Minibinder variants against a PemK/MazF family toxin

The target was a PemK/MazF family toxin from a type II toxin-antitoxin system.

Target sequence: MKGDIVFVRFPYTDMTNAKPRPALVLHEEKDEVVLAYISSRVPIVPTKTDVLVLRSDSFFEATGLKRDSVIKLSVLATLKKWFIEGLFGEADGTLRHEINTKLALCYRL

Starting binder sequence: SEGSQKFIAQILIDDLLDFADELIEKTGSKIAKELAKELEKLHEKGSGLKEVFSFLKNFKGIDFIENELKKKKGETAKFLVSMIKKAKAQ

Modelled complex:
Amino acid sequence: MKGDIVFVRFPYTDMTNAKPRPALVLHEEKDEVVLAYISSRVPIVPTKTDVLVLRSDSFFEATGLKRDSVIKLSVLATLKKWFIEGLFGEADGTLRHEINTKLALCYRL
Amino acid sequence: SEGSQKFIAQILIDDLLDFADELIEKTGSKIAKELAKELEKLHEKGSGLKEVFSFLKNFKGIDFIENELKKKKGETAKFLVSMIKKAKAQ
Repeated sequence: MKGDIVFVRFPYTDMTNAKPRPALVLHEEKDEVVLAYISSRVPIVPTKTDVLVLRSDSFFEATGLKRDSVIKLSVLATLKKWFIEGLFGEADGTLRHEINTKLALCYRL
Repeated sequence: SEGSQKFIAQILIDDLLDFADELIEKTGSKIAKELAKELEKLHEKGSGLKEVFSFLKNFKGIDFIENELKKKKGETAKFLVSMIKKAKAQ
């Protein structure tokens, strides 16, 4: 599950009809996962915590994503595993290396 | 909680930007162009739901955007109308 790109139906307090969204699994506990947000809106100027996943990248196919995307490592959520509705794909070794480099920029003390 | 609200805020920004792009393409709407410009700033900052709601409540073209969304069918349009209504009620 860690390193997987899953699709998740995010719970809204007043809403039950949210559509599933892709997210990267960073951490797995017994009943919960820590997810990084994935957007199909690639920023013109990516931040230091943005990881681009472009259709031109060799690692794109393994992700199962359909469009140029950005993993926003600064935007995290902890969710119950039962909100995961399926698997898009995974981050391969090349993409994991880039993610791990930027995670160190965010969270290493 | 707060982490989940930031996720919801980013979903809301992304979905509103997609709609704004559609409206600009179809009609050249100046209101949609202004909406997109401001939403890009919120996106770059990684703004939370409180900030996004405050922006939407105070955006002068928000009634126009809401009315255009009400013309659309589908799950995303319903989500966006609901979130705009929540922002106005803050």

All structures and binding effects described here were predicted by computation, and none was measured.

The first variant made the binder edits Gln10Trp + His43Asp. Gln10 had hydrogen-bonded to the backbone of target Tyr37 and rested against Tyr37 and Val75, while His43 only grazed target Ser39, Arg41 and Lys72. The pair was expected to hurt badly, and the starting design remained the parent, the base for further edits. No reliable bound arrangement emerged. Tryptophan may have been too bulky beside target Tyr37, though the edits were not separated.

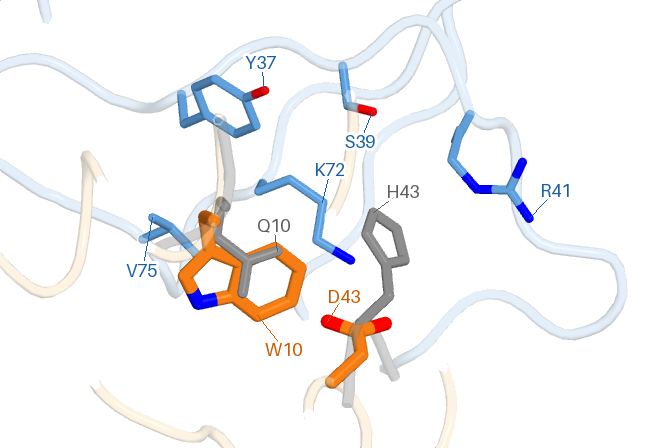
Gln10Trp + His43Asp near target Tyr37, Ser39, Arg41, Lys72 and Val75, with old side chains gray, new ones orange and target residues blue. Dashes in these pictures mark polar contacts in a single prediction; the text goes by what most predictions agree on, which may be fewer bonds.

Ile31Thr + Ala89Ser changed residues in binder helices 2 and 5 that had no lasting contact with the target. Binding was expected to stay about the same, and the parent was kept. Neither new side chain engaged the target, which probably explained the indifference, although binder Ser4 now met target Phe10 and binder Glu75 met target Lys19.

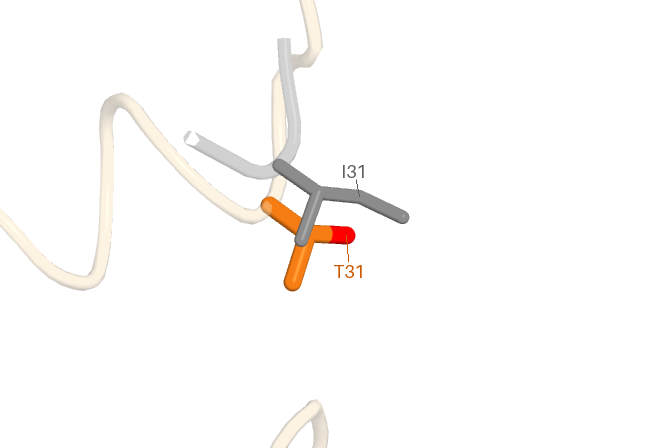
Ile31Thr, with no target residue near enough to draw.

Next came Gln10Ile + Asp15Glu, in helix 1. Gln10 had bonded to the backbone of target Tyr37, and Asp15 had formed a salt bridge with target Arg21. These edits were expected to hurt. Ile10 still lay against target Tyr37 and Val75 but lacked the hydrogen bond, while Glu15 bridged to both target Lys19 and Arg21. Either the lost polar group or the longer acid could have been responsible, and the added salt bridge brought no net gain.

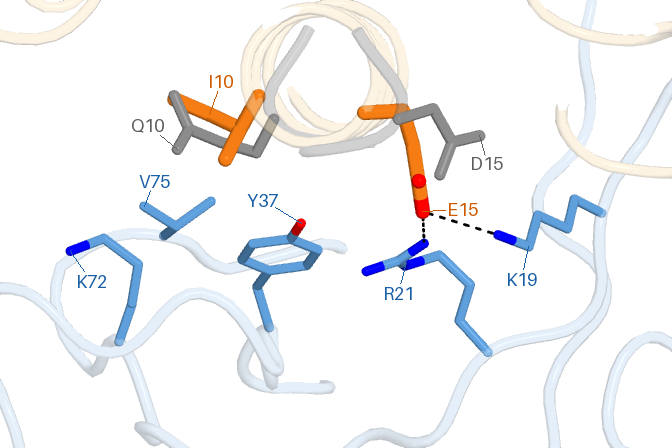
Gln10Ile + Asp15Glu with target Lys19, Arg21, Tyr37, Lys72 and Val75.

In helix 5, Glu75Met + Ser82Phe replaced a glutamate that paired with target Arg9 and touched Asn17, and a serine with no regular partner. The expected effect was neutral, so neither edit was kept. Met75 retained only the Asn17 contact, and Phe82 reached target Tyr12, Asp14 and Met15. The new packing may have offset the lost salt bridge, or neither mattered much.

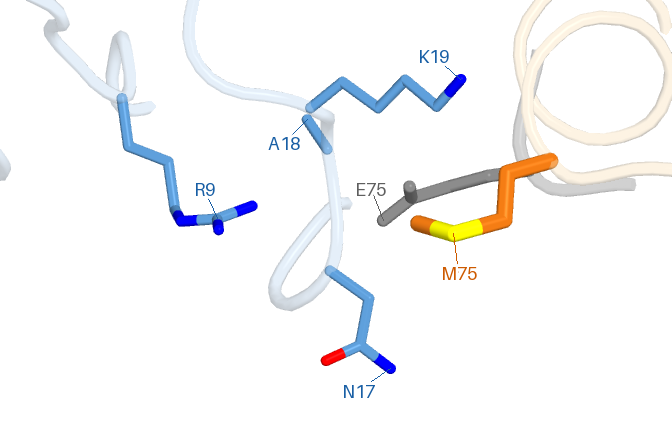
Glu75Met beside target Arg9, Asn17, Ala18 and Lys19.

Ser4Leu + Phe7Ala altered the beginning of helix 1. Ser4 had only brushed target Ala77 and Thr78, whereas Phe7 had pressed against target Phe10, Leu35, Ala36, Tyr37, Val75, Leu76 and Ala77. The combination was expected to help and became the parent. Leu4 settled on target Phe10 and Pro11, Ala7 touched only Phe10, and binder Gln10 lost its bond to the target backbone. The gain might have come from new hydrophobic packing at position 4, relief of crowding at position 7, or both.

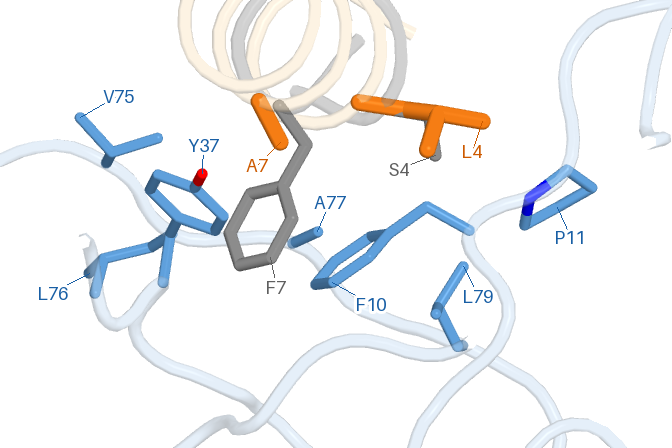
Ser4Leu + Phe7Ala among target Phe10, Pro11, Tyr37, Val75, Leu76, Ala77 and Leu79.

Leu4Ala + Leu17Ile changed the leucine on target Phe10 and Pro11 and another lying against target Arg41. This variant was expected to hurt. Both replacements kept the same partners, but binder Asp14 no longer leaned on Arg41. Alanine plausibly covered less of the hydrophobic patch, although the branching of isoleucine close to the backbone could also have disturbed the fit.

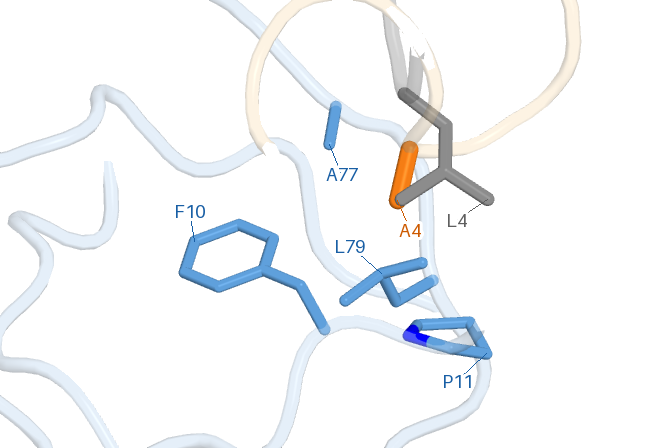
Leu4Ala near target Phe10, Pro11, Ala77 and Leu79.

Asp15Trp + Asp18Trp put aromatic rings where binder aspartates had paired with target Arg21 and Arg41, respectively. It was expected to hurt severely. The binder could not be placed with confidence, so no new contacts could be assigned. Loss of charge pairing, compounded by added bulk, was the likely cause.

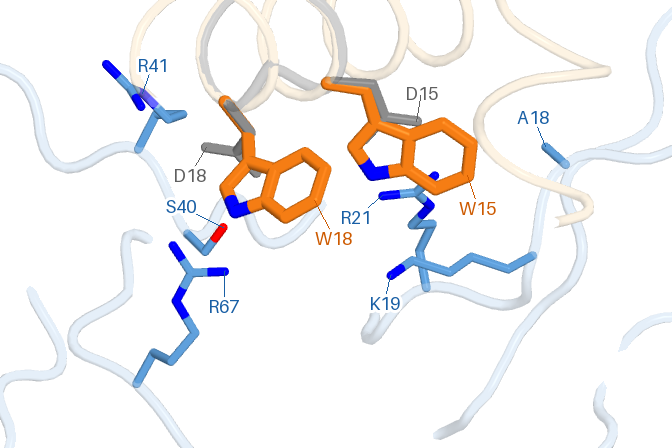
Asp15Trp + Asp18Trp laid onto the parent's pose, near target Lys19, Arg21, Ser40, Arg41 and Arg67.

In Asp15Tyr + Leu17Glu, the old residues were the salt-bridge partner of target Arg21 and the leucine against target Arg41. Together the edits were expected to hurt greatly. Tyr15 lay on Arg21 and hydrogen-bonded to the backbone of target Lys19. Glu17 formed a salt bridge with Arg41, but binder Glu40 lost its own. Arg41 seemed merely to have traded acids, while Arg21 had lost its countercharge.

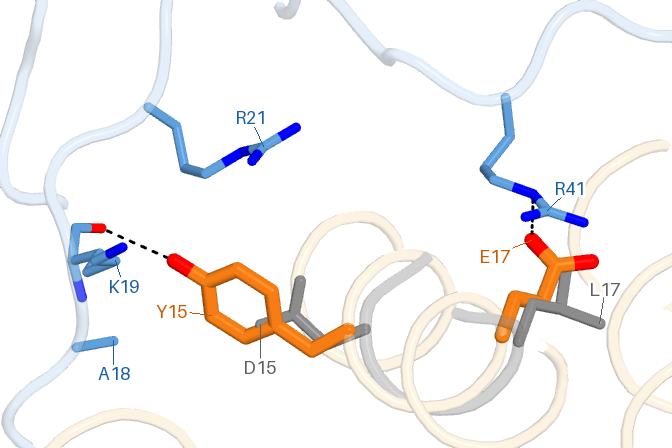
Asp15Tyr + Leu17Glu with target Ala18, Lys19, Arg21 and Arg41.

Ile11Val + Asp14Ser fell in the middle of helix 1. Ile11 had contacted target Phe10, Arg21 and Tyr37, and Asp14 had hydrogen-bonded to target Tyr37 and Ser39 while touching Arg41. The change was expected to hurt by a wide margin. Val11 no longer reached Phe10, and Ser14 made only glancing contacts. Binder His43 picked up target Ser39 and Arg41, but apparently could not make up for what the shorter side chains had given up.

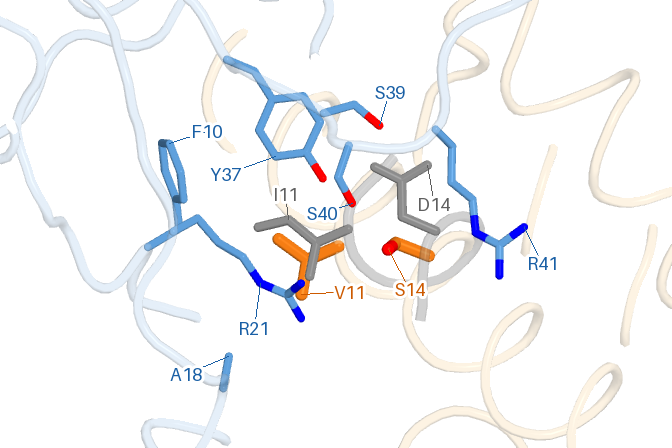
Ile11Val + Asp14Ser facing target Phe10, Arg21, Tyr37, Ser39 and Arg41.

The single edit Asp21Gln replaced a binder acid that formed a salt bridge with target Arg41. It was expected to hurt. Gln21 scarcely reached the arginine, and binder Glu40 also lost its bridge to it. This suggested that negative charge at position 21 was useful even with other acids nearby.

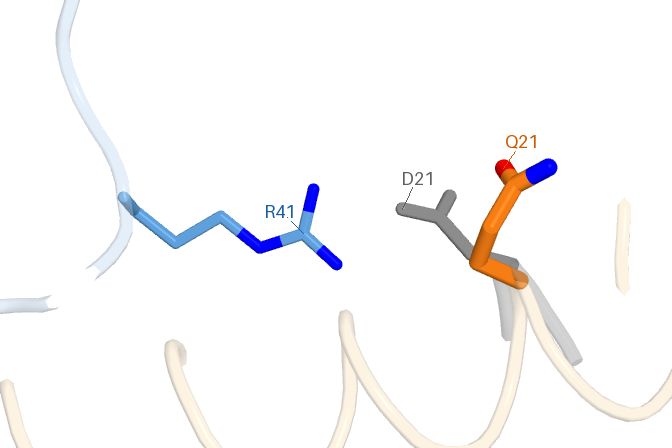
Asp21Gln beside target Arg41.

Ala7Val enlarged a binder residue that had touched only target Phe10. The edit was expected to help, and it joined Leu4 in the new parent. Val7 reached target Tyr37 and Val75 as well as Phe10. Farther away, binder Phe53 met target Tyr12 and binder Phe79 met target Met15. Valine probably filled hydrophobic space that alanine had left empty.

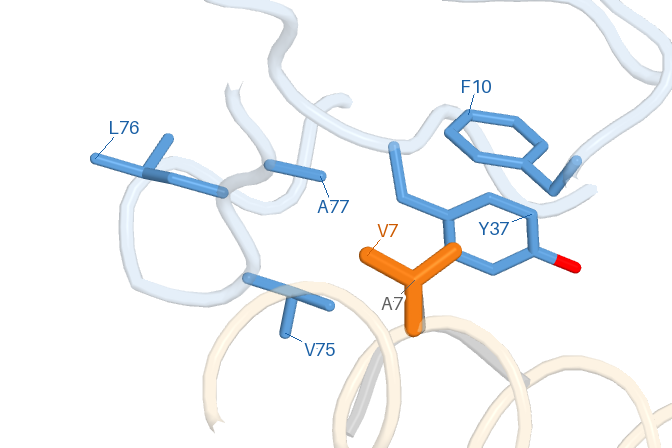
Ala7Val among target Phe10, Tyr37, Val75, Leu76 and Ala77.

Val7Phe + Phe79Trp changed that valine, seated on target Phe10, Tyr37 and Val75, and the helix 5 ring on target Met15. The pair was expected to hurt. Phe7 regained its broad starting contacts, binder Gln10 recovered its bond to the target backbone, and Trp79 stayed on Met15. However, binder Ile8, Phe53 and Glu75 parted from target Phe10, Tyr12 and Arg9, respectively. One or both larger rings may have shifted the binder at the expense of contacts elsewhere.

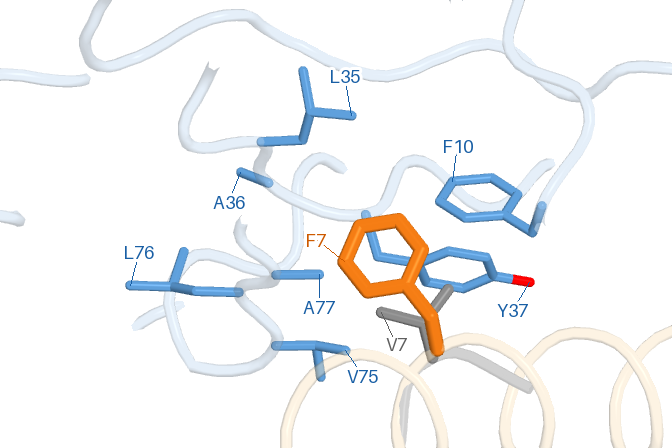
Val7Phe with target Phe10, Leu35, Ala36, Tyr37, Val75, Leu76 and Ala77.

Ile8Tyr + Glu75Asp followed. Ile8 had rested on target Phe10 and Tyr12, while Glu75 had paired with target Arg9, lain along Asn17 to Lys19 and bonded to the Lys19 backbone. These edits were expected to hurt. Tyr8 added hydrogen bonds to the backbone of target Pro11 and Tyr12, but Asp75 kept only Asn17, and binder Leu4 moved from target Phe10 and Pro11 to Ala77 and Leu79. Displacement of that leucine or the acid's shorter reach could have outweighed the new bonds.

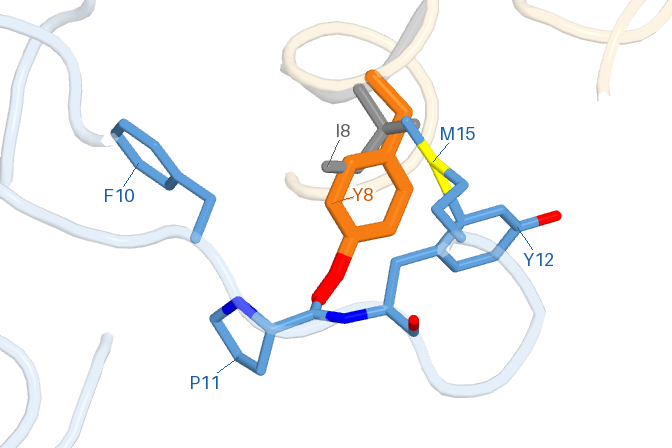
Ile8Tyr near target Phe10, Pro11, Tyr12 and Met15.

Val7Leu + Glu75Gln varied the valine on target Phe10, Tyr37 and Val75 and the glutamate paired with target Arg9. This combination was expected to hurt. Leu7 kept valine's partners, and Gln75 touched only target Lys19. Binder Ile8 left target Phe10, and target Tyr12 lost binder Leu49 while gaining Phe79. Leucine may have been too large for the site, although a cost from the missing charge could not be excluded.

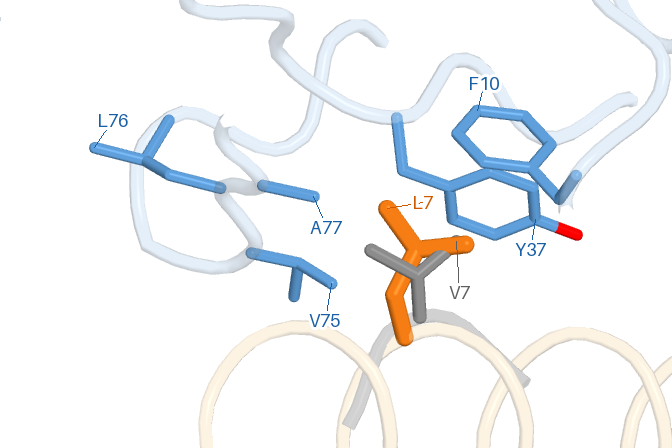
Val7Leu among target Phe10, Tyr37, Val75, Leu76 and Ala77.

Asp15Ser + Asp21Asn substituted neutral polar residues for the binder acids paired with target Arg21 and Arg41, respectively. The variant was expected to hurt substantially. Ser15 still hydrogen-bonded to Arg21, but Asn21 hardly met Arg41. As in the earlier variants that removed these charges, a neutral side chain appeared to be a poor substitute for a carboxylate.

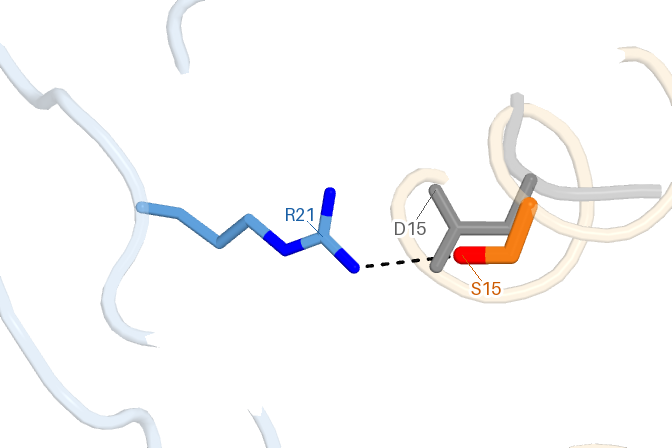
Asp15Ser beside target Arg21.

His43Asp + Lys86Glu changed a helix 2 histidine that grazed target Lys72 and a helix 5 lysine that, in this parent, lay on target Tyr12. The edits were expected to help, and both were kept. Asp43 had no persistent target contact, and Glu86 only skimmed Tyr12. Binder Gln10 moved from target Val75 to Lys72, and binder Phe79 left target Met15. These contacts did not explain the gain, though a more negative binder might have suited the site's arginines and lysines. The outcome also pointed toward Gln10Trp as the likelier problem in the first variant.

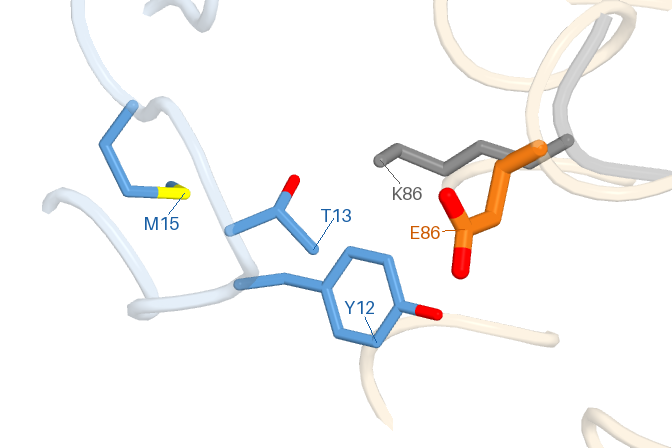
Lys86Glu near target Tyr12, Thr13 and Met15.

That variant was the best overall. It differed from the start by Ser4Leu + Phe7Val + His43Asp + Lys86Glu, which together were expected to help greatly, and its interface was predicted with confidence.

Final binder sequence: SEGLQKVIAQILIDDLLDFADELIEKTGSKIAKELAKELEKLDEKGSGLKEVFSFLKNFKGIDFIENELKKKKGETAKFLVSMIKEAKAQ

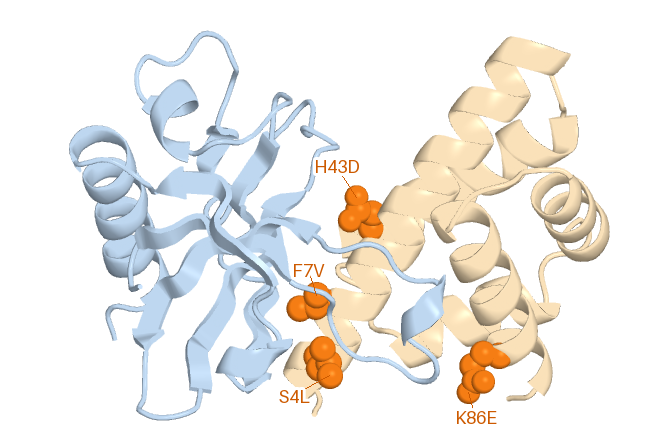
The whole final complex, with the target pale blue, the binder pale orange and the side chains that differ from the start as orange spheres.

The predictions favored an interface carried by binder helix 1, hydrophobic at one end and acidic at the other. Leu4, Val7, Ile8 and Ile11 gathered around target Phe10, with Val7, Gln10 and Ile11 against target Tyr37. At position 7, valine beat alanine directly, while leucine and phenylalanine fared worse than valine in paired edits. Farther along, binder Asp14 hydrogen-bonded to target Tyr37 and Ser39, Asp15 paired with target Arg21, and Asp18 and Asp21 paired with target Arg41, which also rested on binder Leu17. From helices 3 and 5, binder Leu49, Phe53 and Met83 covered target Tyr12.

For this target, the predictions thus favored leucine at binder position 4, a compact hydrophobic residue at 7, glutamine at 10, isoleucines at 8 and 11, and aspartates at 14, 15, 18 and 21, although most were varied only in pairs. Acids at 43 and 86 were favored jointly. The changes to avoid were neutralizing the helix 1 aspartates, putting large aromatic rings on that helix's binding face, and adding local contacts at the expense of the packing on target Phe10 and Tyr12.